Researcher: The target is a LuxR family transcriptional regulator from Bacteroidota: MNKIDKKQLKAEFLDSKPLMGVLTIYNRVENKTYIADSLNLTALSNRIRFMLNMGQFDNKNLQADWNQLGEGNFLFENAVIIPFENDKIIDYKRVVHHAATELKSKVSETTSIY

The starting minibinder is: SEEDLSEEEKIYYFDKGLELYFKIKKEGKNNPELIKRAKRAIIIALKSDKAEKIMGKRVYEELLKMLEELEELEEQQ

This is the structural model for those sequences.
Amino acid sequence: MNKIDKKQLKAEFLDSKPLMGVLTIYNRVENKTYIADSLNLTALSNRIRFMLNMGQFDNKNLQADWNQLGEGNFLFENAVIIPFENDKIIDYKRVVHHAATELKSKVSETTSIY
Amino acid sequence: SEEDLSEEEKIYYFDKGLELYFKIKKEGKNNPELIKRAKRAIIIALKSDKAEKIMGKRVYEELLKMLEELEELEEQQ
């Protein structure tokens, strides 16, 4: 089997800039929400779903509800999308974290938070 | 070489593997190029000397299972 160098491999999988912001996972049966921020929302969403299906997710209350209720009772949503700004120096890690904290504060008024 | 991937690079190809795998499952199984790319990303994620230790055994075994599934789909093309 032929090896491929890193440059060629990276070019094969090169993507446009990923969406960043805040993911919510809403349990429509129990009215509970999980909230997390990311610089790559698609990667986060895929990883969480994968881990939940494996029984390996870190939030044990969400894992338990996932096991009991099944994937179809949970809504994954990019609740906040932070636009990329070419002409500015922005600490996006801090921006998405702050957005998640603000959303948690608002959502907790009407919904349980995982 | 590809054997010396950083932790960040391994996570990138793990994420790519998952993305492409779920795209195949959602959009149908008749895209040979997408199947080939998904297989390649998963193989790269699995190649590290530390892959099983870093991912954990269940995750590692599931990636192998996904790879087998993709190989079967590829043979059906």
């Amino acid at each position: 089997m032929n090896k491929i160098d890193k440059k060629q491999l990276k070019a094969e999988f090169l993507d446009s800039k990923p969406l960043m912001g805040v993911l919510t996972i809403y349990n429509r049966v129990e009215n509970k929400t999980y909230i997390a921020d990311s610089l790559n929302l698609t990667a986060l969403s895929n990883r969480i779903r994968f881990m939940l299906n494996m029984g390996q997710f870190d939030n044990k209350n969400l894992q338990a509800d996932w096991n009991q209720l099944g994937e179809g009772n949970f809504l994954f949503e990019n609740a906040v999308i932070i636009p990329f700004e070419n002409d500015k120096i922005i600490d996006y890690k801090r921006v998405v974290h702050h957005a998640a904290t603000e959303l948690k504060s608002k959502v907790s008024e009407t919904t349980s938070i995982y | 070489s590809e054997e010396d991937l950083s932790e960040e690079e391994k996570i990138y190809y793990f994420d790519k593997g998952l993305e492409l795998y779920f795209k195949i499952k959602k959009e149908g199984k008749n895209n040979p190029e997408l199947i080939k790319r998904a297989k390649r990303a998963i193989i790269i994620a699995l190649k590290s000397d530390k892959a099983e230790k870093i991912m954990g055994k269940r995750v590692y075994e599931e990636l192998l299972k996904m790879l087998e599934e993709l190989e079967e789909l590829e043979e059906q093309q």

Modeller: All structures and binding outcomes here are computed predictions, not measurements.

Researcher: Is the binder improved by changing its Phe22 to Ile, Arg40 to Glu and Ile43 to Glu?

Modeller: It appears so; predicted binding improves greatly, and this mutant becomes the parent. Ile22 rests against target Asn46, whereas Phe22 has no steady partner. Position 40 gives up target Phe13 and a salt bridge to Glu12, instead meeting target Met1, near the like-charged Asp5. Position 43 stays off the interface. Ile22 is a plausible contributor, but no change is tested alone.

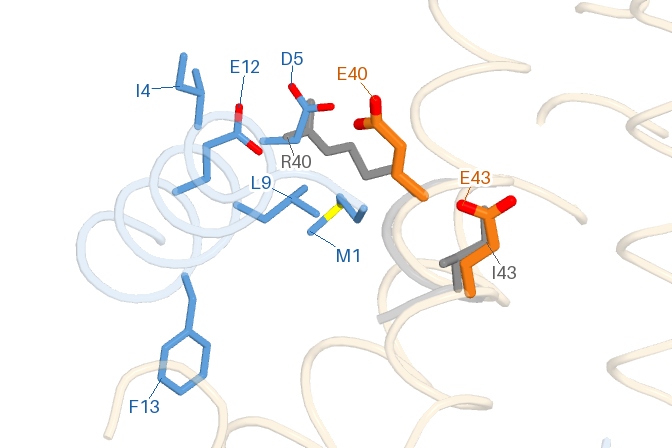
Arg40 to Glu and Ile43 to Glu, with old side chains gray, new ones orange, and target residues, including Met1, Asp5, Glu12 and Phe13, blue. Throughout, dashed lines are the polar contacts of just the one model drawn; a bond that most other predictions lack is treated as absent in the text.

Researcher: Does it bind better with Glu8 to Ala, Leu18 to Met and Glu40 to Leu?

Modeller: No, it is predicted to be far worse, with no reliable bound arrangement. In the parent, Leu18 in helix 1 lies against target Asn46 and Phe50, Glu40 meets target Met1, and Glu8 grazes target Phe13. Flexible methionine may fill Leu18's place less well.

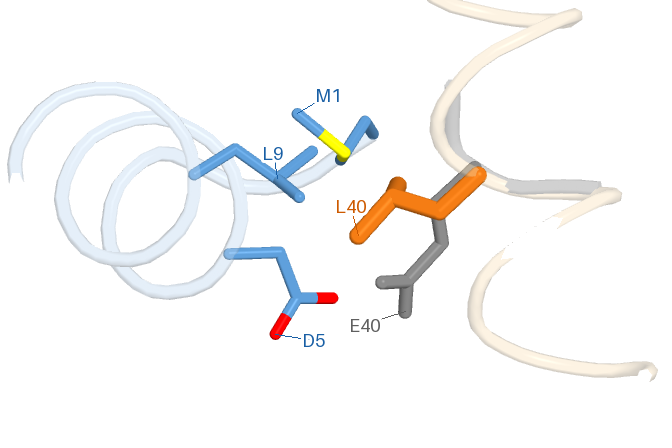
Glu40 to Leu, overlaid on the parent's pose, with target Met1, Asp5 and Leu9.

Researcher: If the parent acquires Glu8 to Thr, Glu19 to Lys and Leu63 to Arg, which way would binding move?

Modeller: Sharply downward, the prediction says, and the mutant cannot be placed with confidence. The original residues only brush target Phe13, Asn46 and Phe50, respectively, so lost contacts explain little. Arg63 might bring an unwelcome charge beside that last, nonpolar ring.

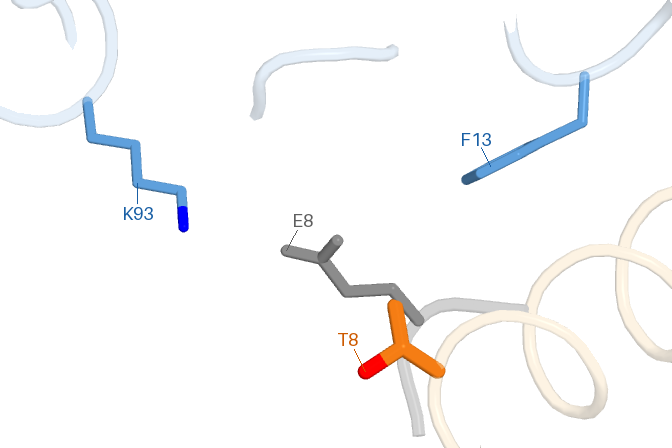
Glu8 to Thr, overlaid on the parent's pose, with target Phe13 and Lys93.

Researcher: Is the binder improved by Glu2 to Asp, Glu9 to Arg and Glu62 to Leu?

Modeller: It appears not; predicted binding is much worse, with no dependable pose. The parent's Glu9 forms a salt bridge with target Lys10, which arginine could repel. Its Glu62 leans on target Phe50 and Met54, so that change may matter too, while Glu2 is peripheral.

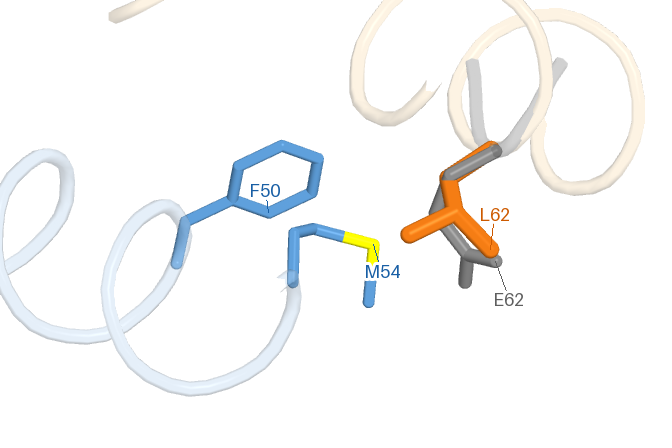
Glu62 to Leu, overlaid on the parent's pose, with target Phe50 and Met54.

Researcher: Does it bind better with Glu3 to Asp, Tyr12 to Phe, Ile22 to Val and Glu62 to Ala?

Modeller: No, modelled binding is worse. Lacking the hydroxyl, Phe12 loses a hydrogen bond to target Phe13's backbone, though it touches that residue and Ser16. Val22 and Ala62 keep their partners with smaller side chains, and Asp3 has none. Elsewhere, salt bridges to target Lys10 and Glu12 disappear, and binder Phe14 leaves target Phe50.

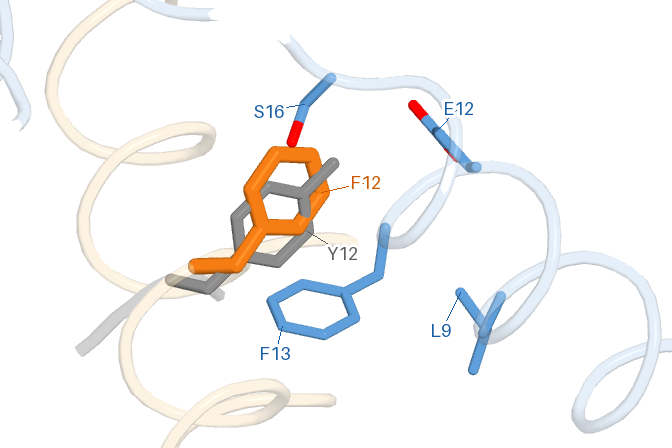
Tyr12 to Phe, with target Phe13 and Ser16.

Researcher: Where would binding go with Glu2 to Val, Glu3 to Gln, Ile11 to Glu and Leu18 to Phe?

Modeller: Steeply downward in the prediction, leaving the placement uncertain. Of the four, only Leu18 sits firmly against the target, at Asn46 and Phe50. A bulky ring may fit poorly there.

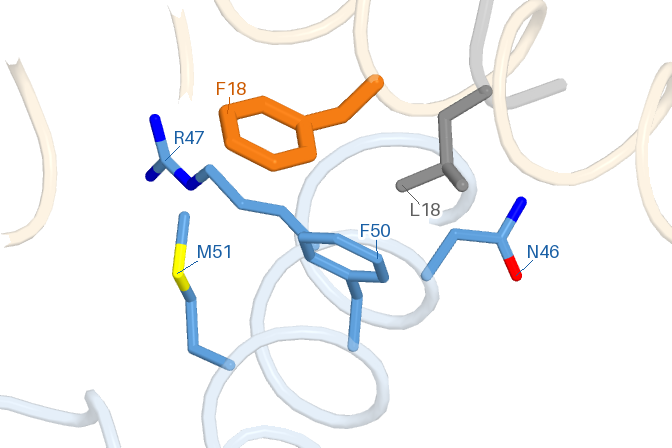
Leu18 to Phe, with target Asn46, Arg47, Phe50 and Met51.

Researcher: Is the binder improved by Ile22 to Phe, Glu40 to Arg and Ala51 to Gly?

Modeller: It appears not; predicted binding worsens. Phe22 meets target Phe50 instead of Asn46, Arg40 just grazes target Ile4, and Gly51 has no partner. Binder Leu18 also loses target Asn46, and binder Arg37 loses target Glu12. Two changes are reversions, suggesting that Ile22, Glu40 or both contribute to the earlier gain.

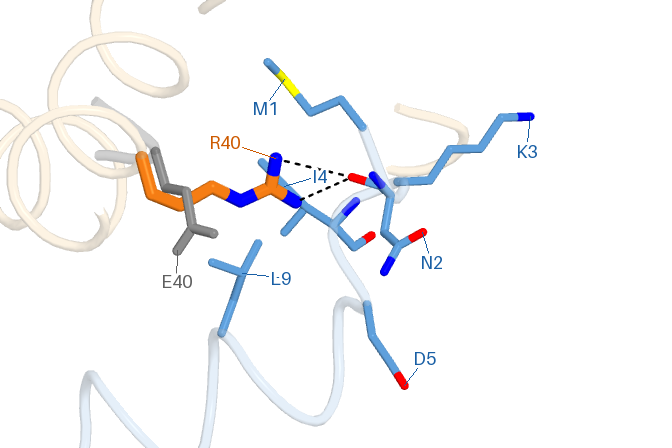
Glu40 to Arg, with target Met1, Ile4 and Asp5.

Researcher: Does it bind better with Glu2 to Tyr, Phe14 to Leu and Arg37 to Gln?

Modeller: No, computed binding is far worse, and no clear pose emerges. The parent's Phe14 lies against target Arg47 and Phe50, and its Arg37, in helix 2, pairs with target Glu12. Losing the ring, the charge or both could be responsible.

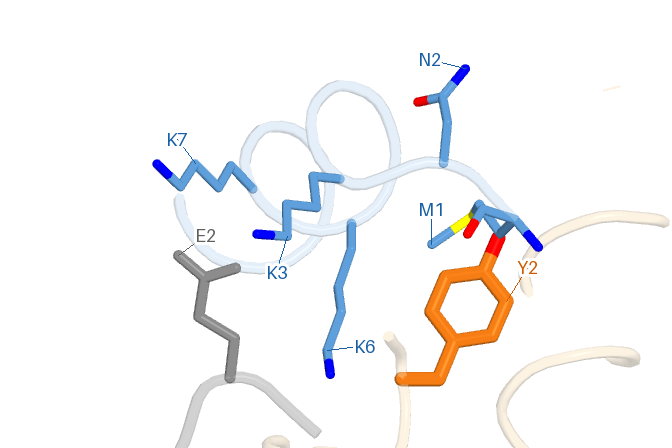
Glu2 to Tyr, overlaid on the parent's pose, with target Lys3 and Lys6.

Researcher: Which way would binding move with Ile24 to Val, Arg58 to Lys, Val59 to Pro and Glu62 to Gln?

Modeller: Downward, by the prediction. In helix 4, Lys58 keeps the hydrogen bond to target Met54's backbone but leans on Gln56 instead. Pro59 retains target Phe50 and Met51 while losing Met54 and Gln56. Gln62 keeps its partners, and Val24 has none. Binder Arg37's salt bridge also goes. Looser packing around target Met54 may contribute.

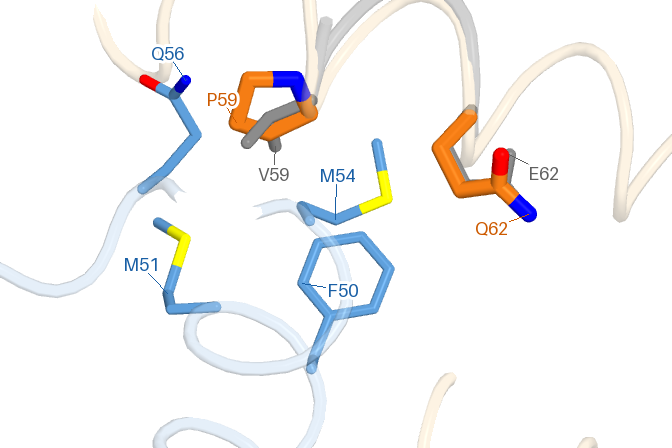
Val59 to Pro and Glu62 to Gln, with target Phe50, Met51, Met54 and Gln56.

Researcher: Is the binder improved by Ile11 to Leu, Glu19 to Thr, Leu20 to Tyr and Val59 to Pro?

Modeller: It appears so; predicted binding improves, making this the parent. Two glancing contacts firm up: Leu11 rests on target Arg47, and Thr19 hydrogen-bonds to target Asn46. Tyr20 has no partner. Binder Leu63 settles against target Phe50, though the bridge to target Lys10 is lost. Here Pro59 keeps valine's partners, so proline itself seems tolerated.

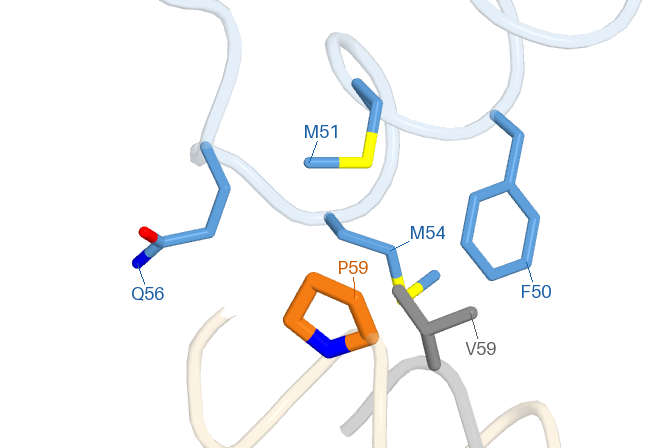
Val59 to Pro, with target Phe50, Met51, Met54 and Gln56.

Researcher: Does it bind better with Asp4 to Asn, Ser48 to Ala and Glu62 to Gln?

Modeller: Yes, it is predicted to, and these changes carry forward. The contacts do not explain why: loop positions 4 and 48 have no steady partners, and Gln62 meets target Phe50 and Met54 as glutamate does.

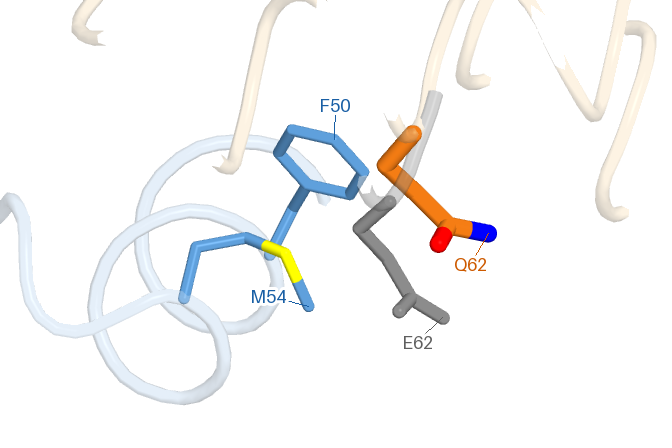
Glu62 to Gln, with target Phe50 and Met54.

Researcher: If the parent acquires Glu8 to Gln, Ile22 to Glu, Met55 to His and Arg58 to Leu, where would binding go?

Modeller: Far downward in the model, with a different pose. Position 8 trades a salt bridge with target Lys93 for contact with Leu39, while Glu22 and His55 leave the interface. Leucine's side chain cannot supply Arg58's hydrogen bond to target Met54, possibly freeing helix 4.

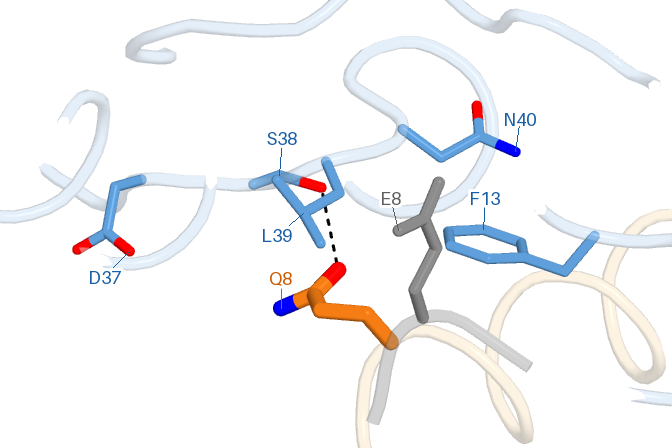
Glu8 to Gln, with the parent overlaid on the new pose, near target Phe13 and Leu39.

Researcher: Is the binder improved by Glu8 to Val, Leu18 to Phe, Glu33 to Ser and Arg37 to Tyr?

Modeller: It appears not; predicted binding falls greatly, and the binder sits differently. Uncharged Val8 and Tyr37 forfeit the bridges to target Lys93 and Glu12, while position 33 stays uninvolved. Phe18 meets target Arg47 rather than Asn46 and Phe50, again suggesting that leucine fits better.

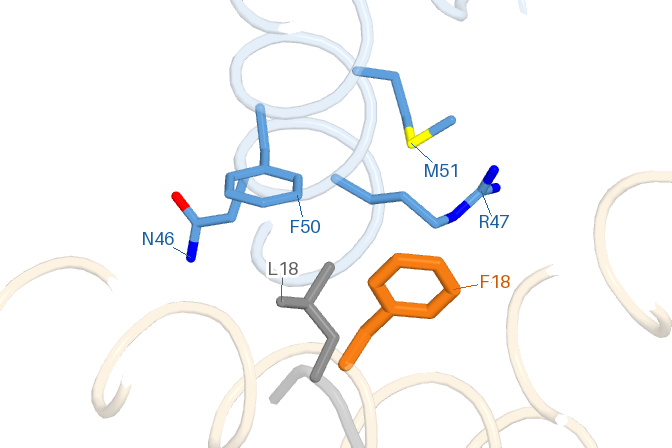
Leu18 to Phe, with target Asn46, Arg47 and Phe50.

Researcher: Does it bind better with Phe14 to Leu, Lys16 to Ile and Met55 to Leu?

Modeller: No, it is expected to bind worse. Leu14 keeps target Arg47 but misses Phe50. Ile16 exchanges a salt bridge with target Glu12 for nonpolar contact with Leu9 and Phe13, and position 55 remains marginal. Binder Tyr12 and Tyr13 gain contacts, but Thr19's hydrogen bond disappears.

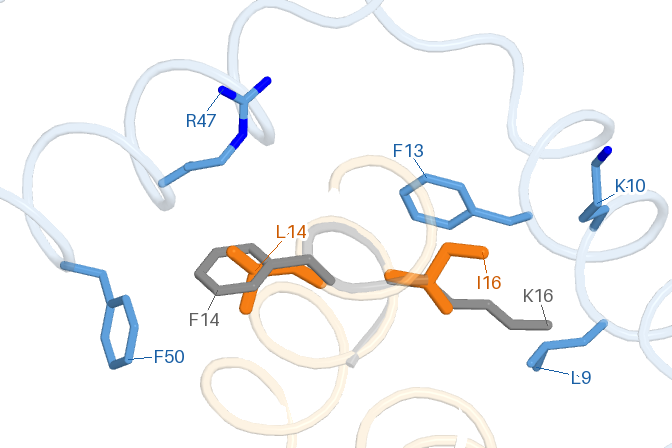
Phe14 to Leu and Lys16 to Ile, with the parent overlaid on the new pose, near target Leu9, Phe13, Arg47 and Phe50.

Researcher: Which way would binding move with Phe14 to Leu, Lys16 to Ile and Leu73 to Lys?

Modeller: Downward, as modelled, with a shifted pose. Leu14 and Ile16 behave as before, and Lys73 has no partner. The hydrogen bonds to target Asn46 and Met54 vanish. The two shared changes are the likely cause, though their effects cannot be separated.

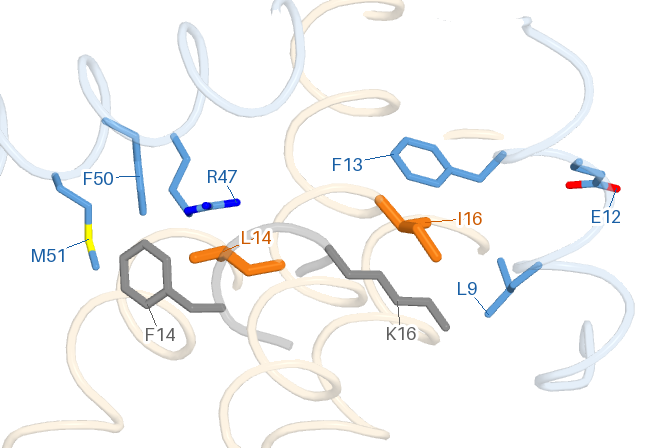
Phe14 to Leu and Lys16 to Ile, with target Leu9, Glu12, Phe13, Arg47 and Phe50.

Researcher: Is the binder improved by Glu8 to Arg, Phe14 to Ile, Asp15 to Gln and Arg58 to Leu?

Modeller: It appears not; computed binding is much worse, without a trustworthy pose. The parent's Glu8 and Asp15 pair with target Lys93 and Arg47. Reversing one charge and removing the other probably compounds the loss of Phe14's ring and Arg58's hydrogen bond.

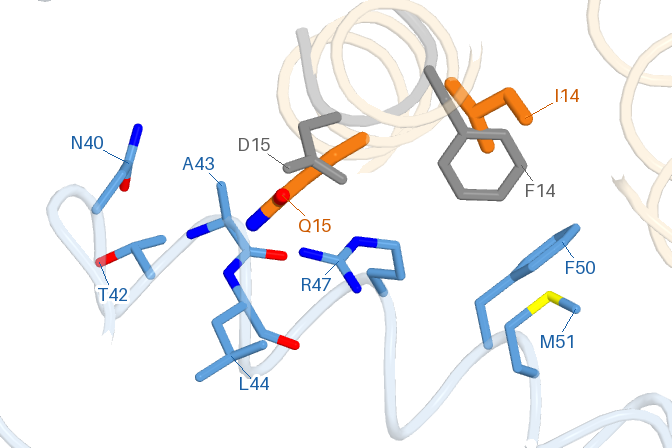
Asp15 to Gln and Phe14 to Ile, overlaid on the parent's pose, with target Ala43, Arg47 and Phe50.

Researcher: Does it bind better with Tyr20 to His, Arg37 to His and Arg58 to Met?

Modeller: No, the prediction is far worse, with the placement unresolved. Tyr20 has no steady partner, so the arginines seem likelier causes. Mostly neutral histidine is a poor match for target Glu12, and methionine's side chain cannot donate a hydrogen bond to target Met54's backbone.

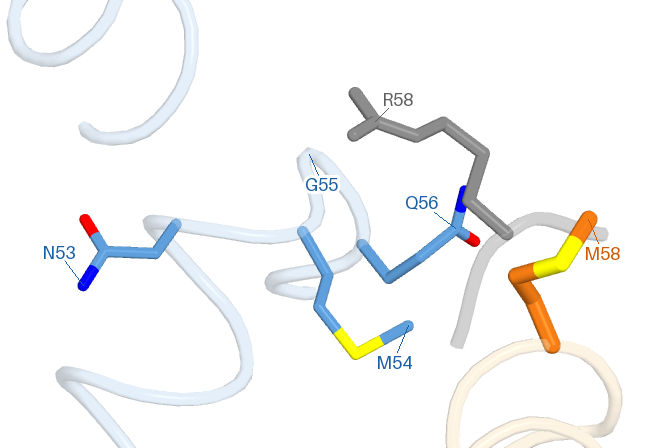
Arg58 to Met, with target Asn53, Met54, Gly55 and Gln56.

Researcher: Where would binding go with Phe14 to Tyr, Asp15 to Met and Lys16 to Arg?

Modeller: Sharply downward in the prediction, with no settled arrangement. Met15 cannot form aspartate's salt bridge to target Arg47, and Tyr14 adds a hydroxyl to a ring that packs against target Arg47 and Phe50. Either could hurt, as could Arg16's different shape, despite its conserved charge.

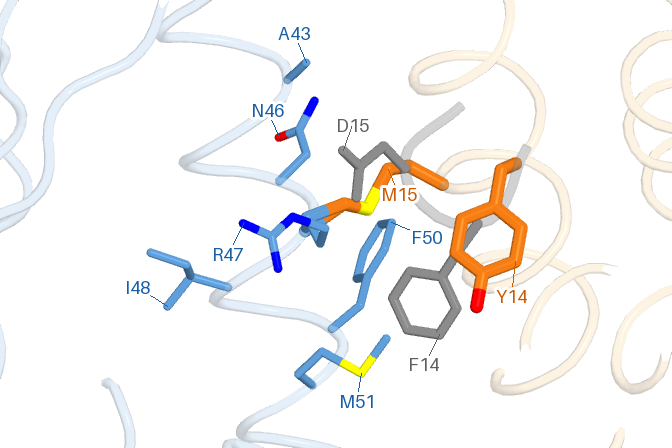
Asp15 to Met and Phe14 to Tyr, with target Ala43, Arg47 and Phe50.

Researcher: Which design is best overall?

Modeller: The one combining Asp4 to Asn, Ile11 to Leu, Glu19 to Thr, Leu20 to Tyr, Phe22 to Ile, Arg40 to Glu, Ile43 to Glu, Ser48 to Ala, Val59 to Pro and Glu62 to Gln. It is predicted to bind far better than the start, with a confidently modelled interface.

Its sequence is: SEENLSEEEKLYYFDKGLTYYIKIKKEGKNNPELIKRAKEAIEIALKADKAEKIMGKRPYEQLLKMLEELEELEEQQ

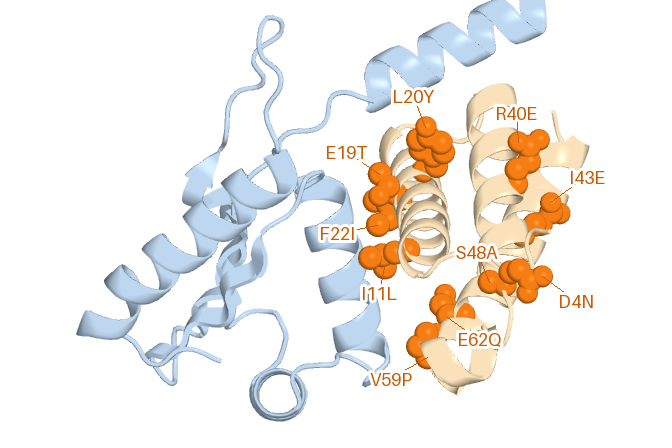
The final complex, with the target pale blue, the binder pale orange, and side chains that differ from the start as orange spheres.

Researcher: What does this target want from a binder?

Modeller: The predictions favor covering target Phe50, Met51 and Met54, using the binder's aromatic Phe14, aliphatic Leu18, compact Pro59 and neutral Gln62. Around target Asn46 and Arg47, they favor aliphatic side chains at binder positions 11 and 22 and a small hydrogen-bonding one at 19.

They also favor matched charges: binder Glu8 and Asp15 for target Lys93 and Arg47, binder Lys16 and Arg37 for target Glu12, and binder Lys23 for target Asp15. Binder Arg58 holds target Met54's backbone.

Changes always come in groups, so individual roles are inferences. Still, the predictions argue against replacing Phe14, putting phenylalanine at 18 or 22, making 58 nonpolar, or removing the charges at 8, 15, 16 and 37.